Computed trials of a nanobody against a DUF4830 domain-containing protein

The most distinctive feature of this site is an aspartate on an exposed stretch of helix, an acidic point beside surfaces that are otherwise mostly polar or aromatic. The target was a DUF4830 domain-containing protein from Pseudomonadota, and the binder was a nanobody. Both chains are numbered sequentially from their first residue, not by an antibody scheme.

Target sequence: MKYLVATLLLMLLTSCASLPSPQQAAAADYGSYPSNYEQVVKAYYDNTLKDPSSAQYRDIALPKQFWLGNRFTGAQYGYMVCVTLNAKNSYGAYIGFQTDGLLIRDGVVIQYVPKGDWFGKQMC

Starting nanobody sequence: QVQLVESGGGSVQAGGSLRLSCAASGVTFSDYILGWFRQAPGKQREFVAAISGRTGRTYYADSVKGRFTITRDNAKNTMYLQMDSLKPEDTAVYYCNAYRFRRGQPPYAYWGQGTQVTVSS

Predicted structure:
């Protein structure tokens, strides 16, 4: 019990992760370039939108090597795709075109960035 | 616990066909994006095909369009990759995967162990 509590406290104290320096980010492994990015994006929204059949894609930008910081898990490394789309909400109304970010690693979306906004910083 | 097991790999002459299977346990396919990836020696893992478990819409890499067909059988909890008109450049270890994204949860992809496909000229 005593050692389990101390171990849990140590894990909590180490839950904050350091963000990479520019040199660390430049040398990091970003995974494979997602040549299939348009299909990864469309498959993601097919799974996550309220009404995927209503989706209207205006633009799906080329993937850019990118990292996103999270103080609990550290940096996530991948390729950001900025996508501009419109779709219906759960009430059947179009919400208007917005640009989202999708961070892709090895063909999988690992982070959704709604409206391109990452903790107040515009990524898209 | 989610487990994915590939089968159906093997050796074939160029122009031949193979059918890969991916049997899943611990997952309801309708919640997942299901896919096939491949990795040739000395290369990075690359996308081959995907099917939305929710909508059934399919997606293919340009290099396999018209030759490969991804399908699913929800009753058997299995997805398939029919590979026709095989070329030597299709030689790779083929992996199936399943992933989903839920708000408030980290995304996670489940991967199979892989099955070898060898296409000889």
């Amino acid at each position: 019990m005593k050692y389990l509590v101390a171990t849990l406290l140590l894990m909590l104290l180490t839950s904050c992760a350091s963000l990479p320096s520019p040199q660390q980010a430049a040398a990091a492994d970003y995974g494979s370039y997602p040549s299939n990015y348009e299909q990864v994006v469309k498959a993601y929204y097919d799974n996550t939108l309220k009404d995927p059949s209503s989706a209207q894609y205006r633009d799906i930008a080329l993937p850019k090597q990118f990292w996103l910081g999270n103080r609990f898990t550290g940096a996530q490394y991948g390729y950001m795709v900025c996508v501009t789309l419109n779709a219906k909400n759960s009430y059947g109304a179009y919400i208007g075109f917005q640009t989202d970010g999708l961070l892709i690693r090895d063909g999988v979306v690992i982070q959704y960035v709604p409206k391109g906004d990452w903790f107040g910083k515009q990524m898209c | 616990q989610v487990q994915l097991v590939e089968s159906g790999g093997g050796s074939v002459q160029a122009g031949g066909s193979l059918r890969l299977s991916c049997a899943a346990s611990g997952v309801t396919f309708s919640d997942y994006i299901l896919g096939w990836f491949r990795q040739a020696p000395g290369k990075q893992r690359e996308f081959v095909a995907a099917i939305s478990g929710r909508t059934g819409r399919t997606y293919y890499a340009d290099s396999v369009k018209g030759r490969f067909t991804i399908t699913r059988d929800n009753a058997k909890n299995t997805m398939y990759l029919q590979m026709d008109s095989l070329k030597p450049e299709d030689t790779a270890v083929y992996y199936c995967n399943a992933y989903r994204f839920r708000r408030g949860q980290p995304p996670y992809a489940y991967w199979g162990q892989g099955t070898q496909v060898t296409v000889s000229s």

The aspartate is the target's D46, and N47 follows it. In the starting model, the binder's R57 formed a salt bridge with D46, and T55 hydrogen-bonded to it. I33 in CDR1 lay against A43 and N47, while the side chain of R54 in CDR2 hydrogen-bonded to the backbone of N47, L49 and K50. Y59 covered Q39, K42 and A43. From CDR3, Y99 met the strand residues V108 and V109, F101 sat between Y44 and Y112, and P107 touched I110. All structures and outcomes here were computed, the outcomes from a model's own confidence in each interface; nothing was measured in a laboratory. Each candidate was compared with the incumbent, the best design up to that point.

The first candidate combined I33E + S52K + Y99F, and my reading is that it probably caused a large loss in affinity; the incumbent stayed. I33 had rested on A43 and N47, Y99 on V108 and V109, and S52 had only grazed D46 and N47. The variant could not be placed reliably, so its new contacts are unknown. Putting a charged glutamate where I33 had met the side of A43 may have contributed, but the three substitutions cannot be separated.

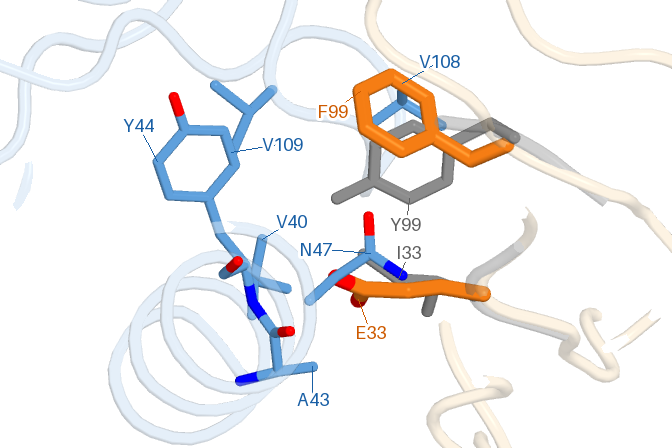
Close-up of I33E and Y99F, laid onto the earlier design's pose, with the old side chains in gray, the new ones in orange and target residues including A43, N47, V108 and V109 in blue. Only one of the repeated predictions is pictured each time, with dashes for its possible hydrogen bonds; some don't hold up in repeat predictions, and the text doesn't count them.

According to the structural model, the second candidate, R54S, greatly decreased binding to the target, and it was set aside. R54 had reached the backbone of N47, L49 and K50 through its side chain and had also lain against N47 and P52. No dependable pose emerged for S54. Serine is much shorter and uncharged, so it probably could not replace that set of contacts.

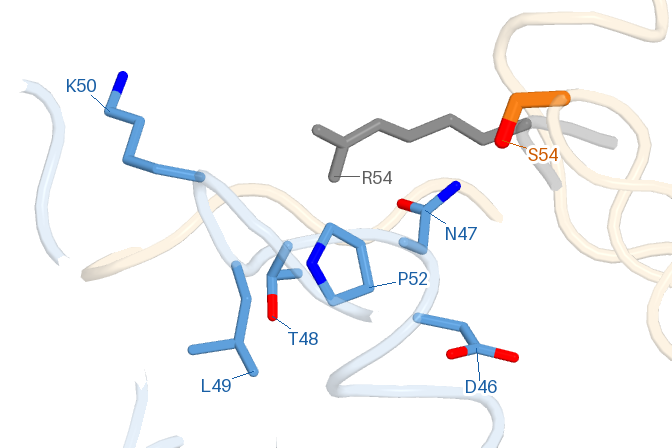
Close-up of R54S, laid onto the earlier design's pose, with the target's N47, L49, K50 and P52 among the residues drawn.

With N97F + R100N + F101W made together in CDR3, the interaction with the target was, by prediction, severely undermined, and the incumbent was kept. F101 had been the main contact of the three, set against Y44 and Y112; N97 and R100 had made only slight contact with V108 and N47. The model gave no trustworthy placement. Tryptophan is aromatic like phenylalanine but larger, so crowding is possible, though the other two changes may equally have been responsible.

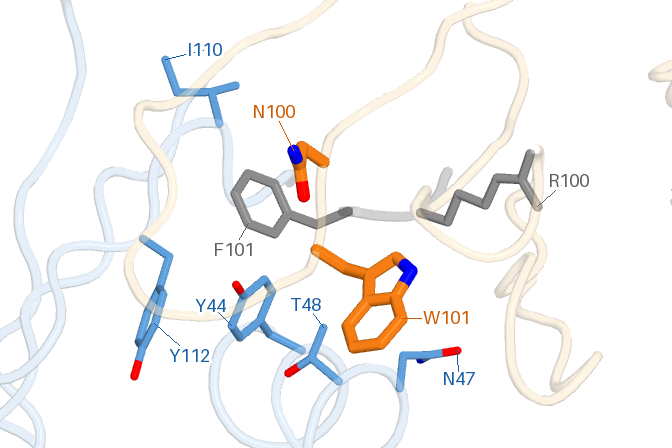
Close-up of R100N and F101W, with the target's Y44, N47 and Y112 among the residues drawn.

It seems that S52F, placed alone in the incumbent, was strongly unfavorable to predicted binding, and it was not carried forward. S52 is a small CDR2 residue that had made only light contact with D46 and N47. The pose of F52 was too uncertain to interpret. A plausible inference is that a bulky, nonpolar ring suited neither the limited space nor the polar neighbors.

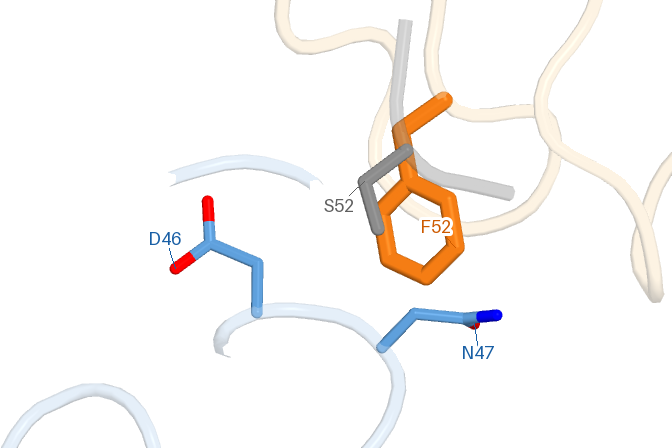
Close-up of S52F, with the target's D46 and N47 drawn.

The next candidate was R103P, and my reading is that it probably brought a gain in affinity; it became the new incumbent. R103, in CDR3, had made only marginal contact with Y112, and P103 made no lasting contact with the target. Elsewhere, the backbone of the binder's D62 gained a hydrogen bond to N36. Little was therefore given up at position 103, but the contacts do not show why a change there should have helped.

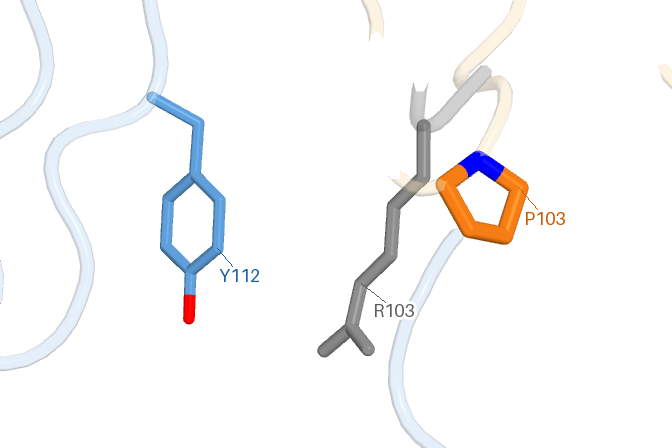
Close-up of R103P, with the target's Y112 drawn.

According to the structural model, R57K on its own greatly decreased binding to the target, and the R103P design remained the incumbent. R57 had lain against D46 and formed a salt bridge with it. K57 could not be modelled with confidence. Because lysine is also positively charged, loss of charge cannot be the reason, and the contacts offer no other secure explanation.

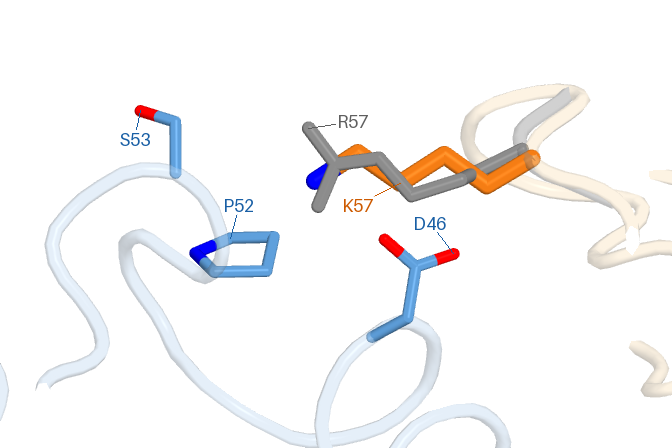
Close-up of R57K, with the target's D46, P52 and S53 drawn.

Once Y32L was made, the interaction with the target was predicted to be weakened, plainly but not drastically, and the incumbent stood. Y32 in CDR1 had made slight contact with N47, and L32 did the same. The recorded difference lay elsewhere: the D62 backbone hydrogen bond to N36 disappeared. Leucine lacks the tyrosine's ring and hydroxyl, but nothing in the local contacts ties the loss to either.

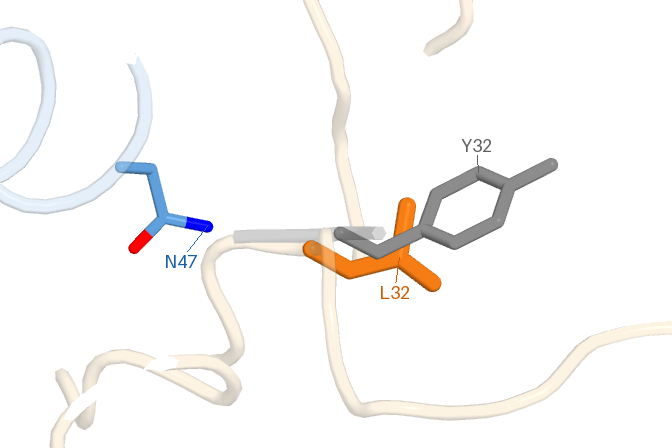
Close-up of Y32L, with the target's N47 drawn.

It seems that D31T + R57K + F101L, placed together in the incumbent, was highly favorable to predicted binding, and all three substitutions were carried forward. T31 kept the backbone hydrogen bond to N47 that D31 had made. K57 still lay against D46, though without the recorded salt bridge. L101 kept Y44 and Y112 and added V109, I110 and Q111, while the backbone of R54 gained a hydrogen bond to N47. Leucine's flexible, nonpolar side chain plausibly suited this mixed surface. The gain belongs to the set, however, especially as R57K had failed alone.

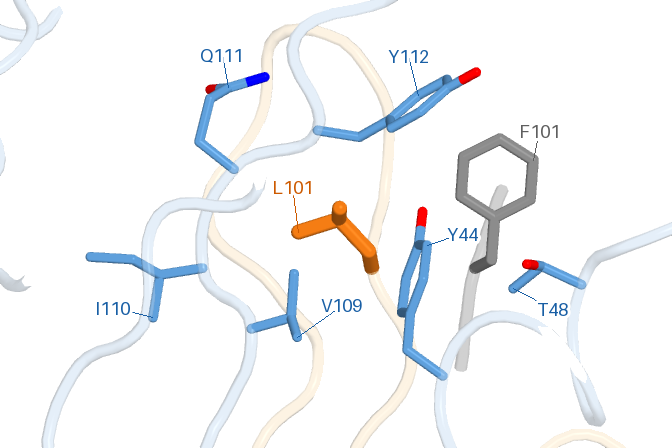
Close-up of F101L, with the target's Y44, V109, I110, Q111 and Y112 among the residues drawn.

For Y32H + S52T + Y99H, my reading is that there was probably a large loss in affinity, so the incumbent did not change. In that incumbent, S52 hydrogen-bonded to both D46 and N47; T52 kept only the bond to D46 and shifted toward A43. H99 retained V108 but lost V109, and H32 still made light contact with N47. I33 also lost Y44, and F47 lost Q39, although Y60 gained a backbone hydrogen bond to Q39. The smaller, more polar ring of histidine may have covered the valines less well than tyrosine, but the substitutions were not tested separately.

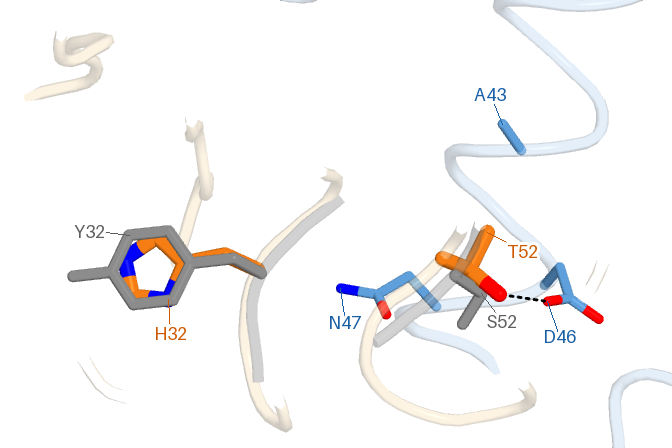
Close-up of Y32H and S52T, with the target's A43, D46 and N47 drawn.

According to the structural model, Y59E greatly decreased binding to the target, and it was rejected. Y59 had lain across Q39, K42, A43 and D46, with hydrogen bonds to D46 and to the backbone of K42. The glutamate variant had no reliable pose. It removed a broad aromatic ring and placed a negative charge close to D46, and repulsion between the two acids is a reasonable inference.

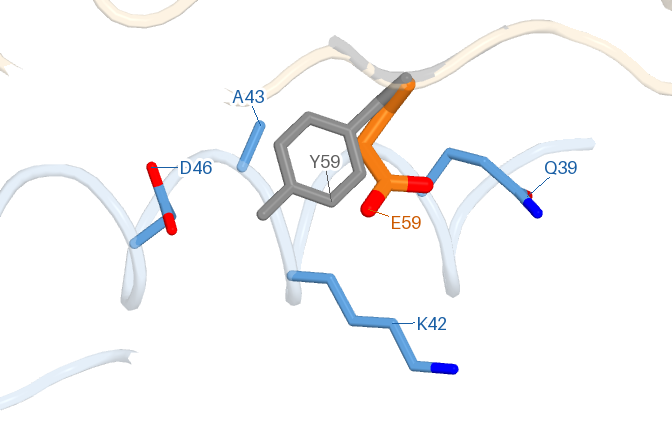
Close-up of Y59E, laid onto the earlier design's pose, with the target's Q39, K42, A43 and D46 drawn.

With S52T + L101V + P107V in place, the interaction with the target was predicted to be severely undermined, and the incumbent was retained. V101 kept Y44 and V109 but lost I110, Q111 and Y112, whereas V107 kept I110 and added V109. T52 again lost the hydrogen bond to N47, as did the side chain of R54. Valine is shorter than leucine, which may explain the reduced reach at position 101, but the overall loss cannot be assigned to one substitution.

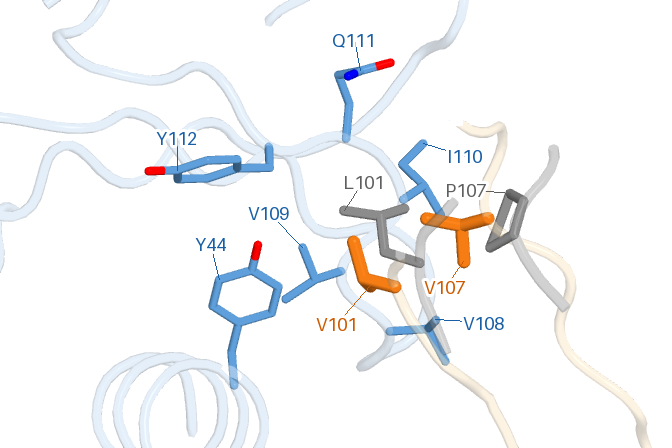
Close-up of L101V and P107V, with the target's Y44, V109, I110, Q111 and Y112 among the residues drawn.

It seems that P107L, placed alone in the incumbent, was favorable to predicted binding, and it was adopted. L107 stayed against I110, as P107 had. Around it, the backbone of L101 gained a hydrogen bond to Y44, the side chain of R102 gained one to the backbone of N47, and P103 came against Y112. The backbone bond from R54 to N47 was lost. Leucine is nonpolar and so suits I110, and the substitution may also have let the rest of CDR3 settle more closely.

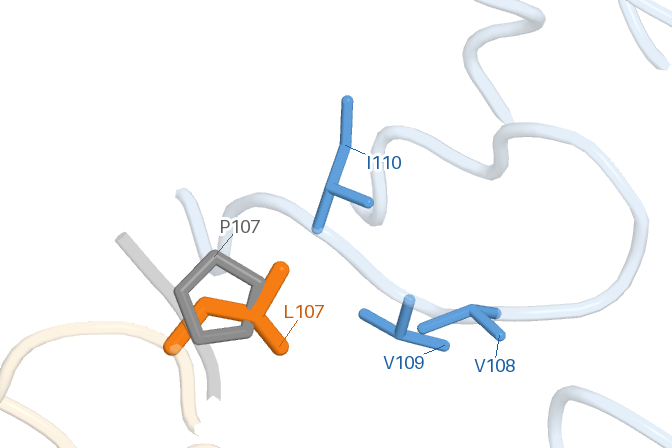
Close-up of P107L, with the target's V108, V109 and I110 drawn.

The next candidate was G53S + Y59W + R102F, and my reading is that it probably made no real difference; the incumbent was kept. W59 held the same neighbors as Y59: Q39, K42, A43 and D46. F102 remained against T48 but lost the hydrogen bond to N47, and S53 made no stable contact. Some hydrogen bonds elsewhere were also lost, including that from S52 to N47. The shared aromatic character of tyrosine and tryptophan probably explains the unchanged contacts at position 59.

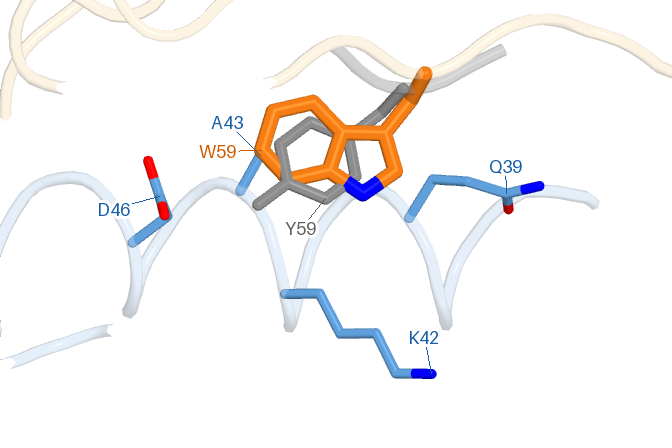
Close-up of Y59W, with the target's Q39, K42, A43 and D46 drawn.

According to the structural model, S52D + R102H + P103R greatly decreased binding to the target, and it was discarded. S52 had hydrogen-bonded to D46 and N47, R102 had bonded to the backbone of N47 and lain against T48, and P103 had met Y112. No credible pose was obtained. An acid at position 52 would sit near D46, so charge repulsion may have contributed, but the three effects remain entangled.

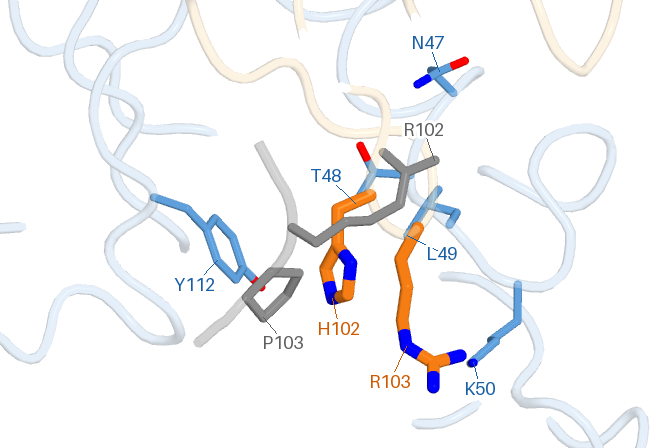
Close-up of R102H and P103R, laid onto the earlier design's pose, with the target's N47, T48 and Y112 among the residues drawn.

Once I33M + Y99W + R102T was made, the interaction with the target was, by prediction, severely undermined, and the incumbent held. M33 lost Y44 but kept A43 and N47; W99 kept V108 and V109 and added Y44; T102 lost its contacts with N47 and T48. R54 and T55 also lost contacts, with N47 and D46 respectively. Threonine is shorter than arginine, which may account for the gap at position 102, but the combined result has no single assignable cause.

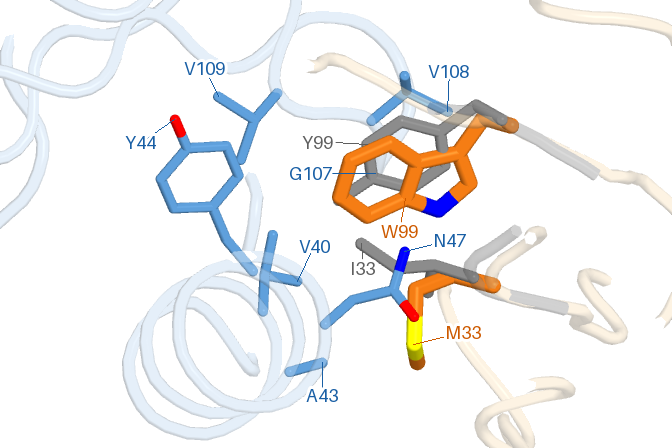
Close-up of I33M and Y99W, with the target's A43, Y44, N47, V108 and V109 among the residues drawn.

The overall best was therefore the design carrying D31T + R57K + F101L + R103P + P107L, predicted to be far better than the starting nanobody.

Final nanobody sequence: QVQLVESGGGSVQAGGSLRLSCAASGVTFSTYILGWFRQAPGKQREFVAAISGRTGKTYYADSVKGRFTITRDNAKNTMYLQMDSLKPEDTAVYYCNAYRLRPGQPLYAYWGQGTQVTVSS

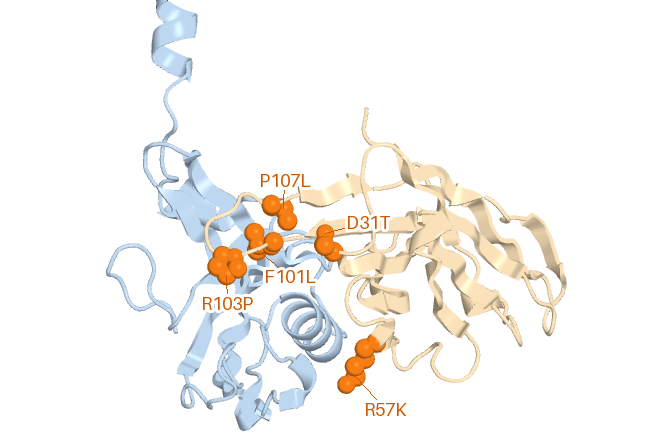
The whole final complex, with the target in pale blue, the binder in pale orange and the side chains that differ from the start shown as orange spheres.

Taken together, the predictions favor a binder that meets the D46 and N47 region with polar groups and the neighboring strand with nonpolar ones. At position 54, they favor a long arginine able to reach the backbone of N47 and L49; serine was a poor substitute. At position 52, they favor a small serine. Phenylalanine failed there alone, while lysine, threonine and aspartate failed only in combinations, so the case against those three is weaker. Position 59 appears to need a broad aromatic side chain, since tryptophan was tolerated in a neutral combination and glutamate was not. Lysine at position 57 is favored only in the context of its partners.

In CDR3, leucine is favored at position 107 against I110, and leucine at position 101 belonged to a successful set, spanning Y44 and the strand from V109 to Y112. Proline is favored at position 103, for reasons the contacts leave open. Tyrosine at position 99 and isoleucine at position 33 were retained throughout, but their replacements were tested only in company, so their exact requirements remain uncertain. At position 102, arginine's hydrogen bond to N47 looks useful but not indispensable, because phenylalanine was tolerated in the neutral combination. Above all, the predictions advise against adding acidic side chains near D46, putting bulk at position 52 or shortening the arginine at position 54.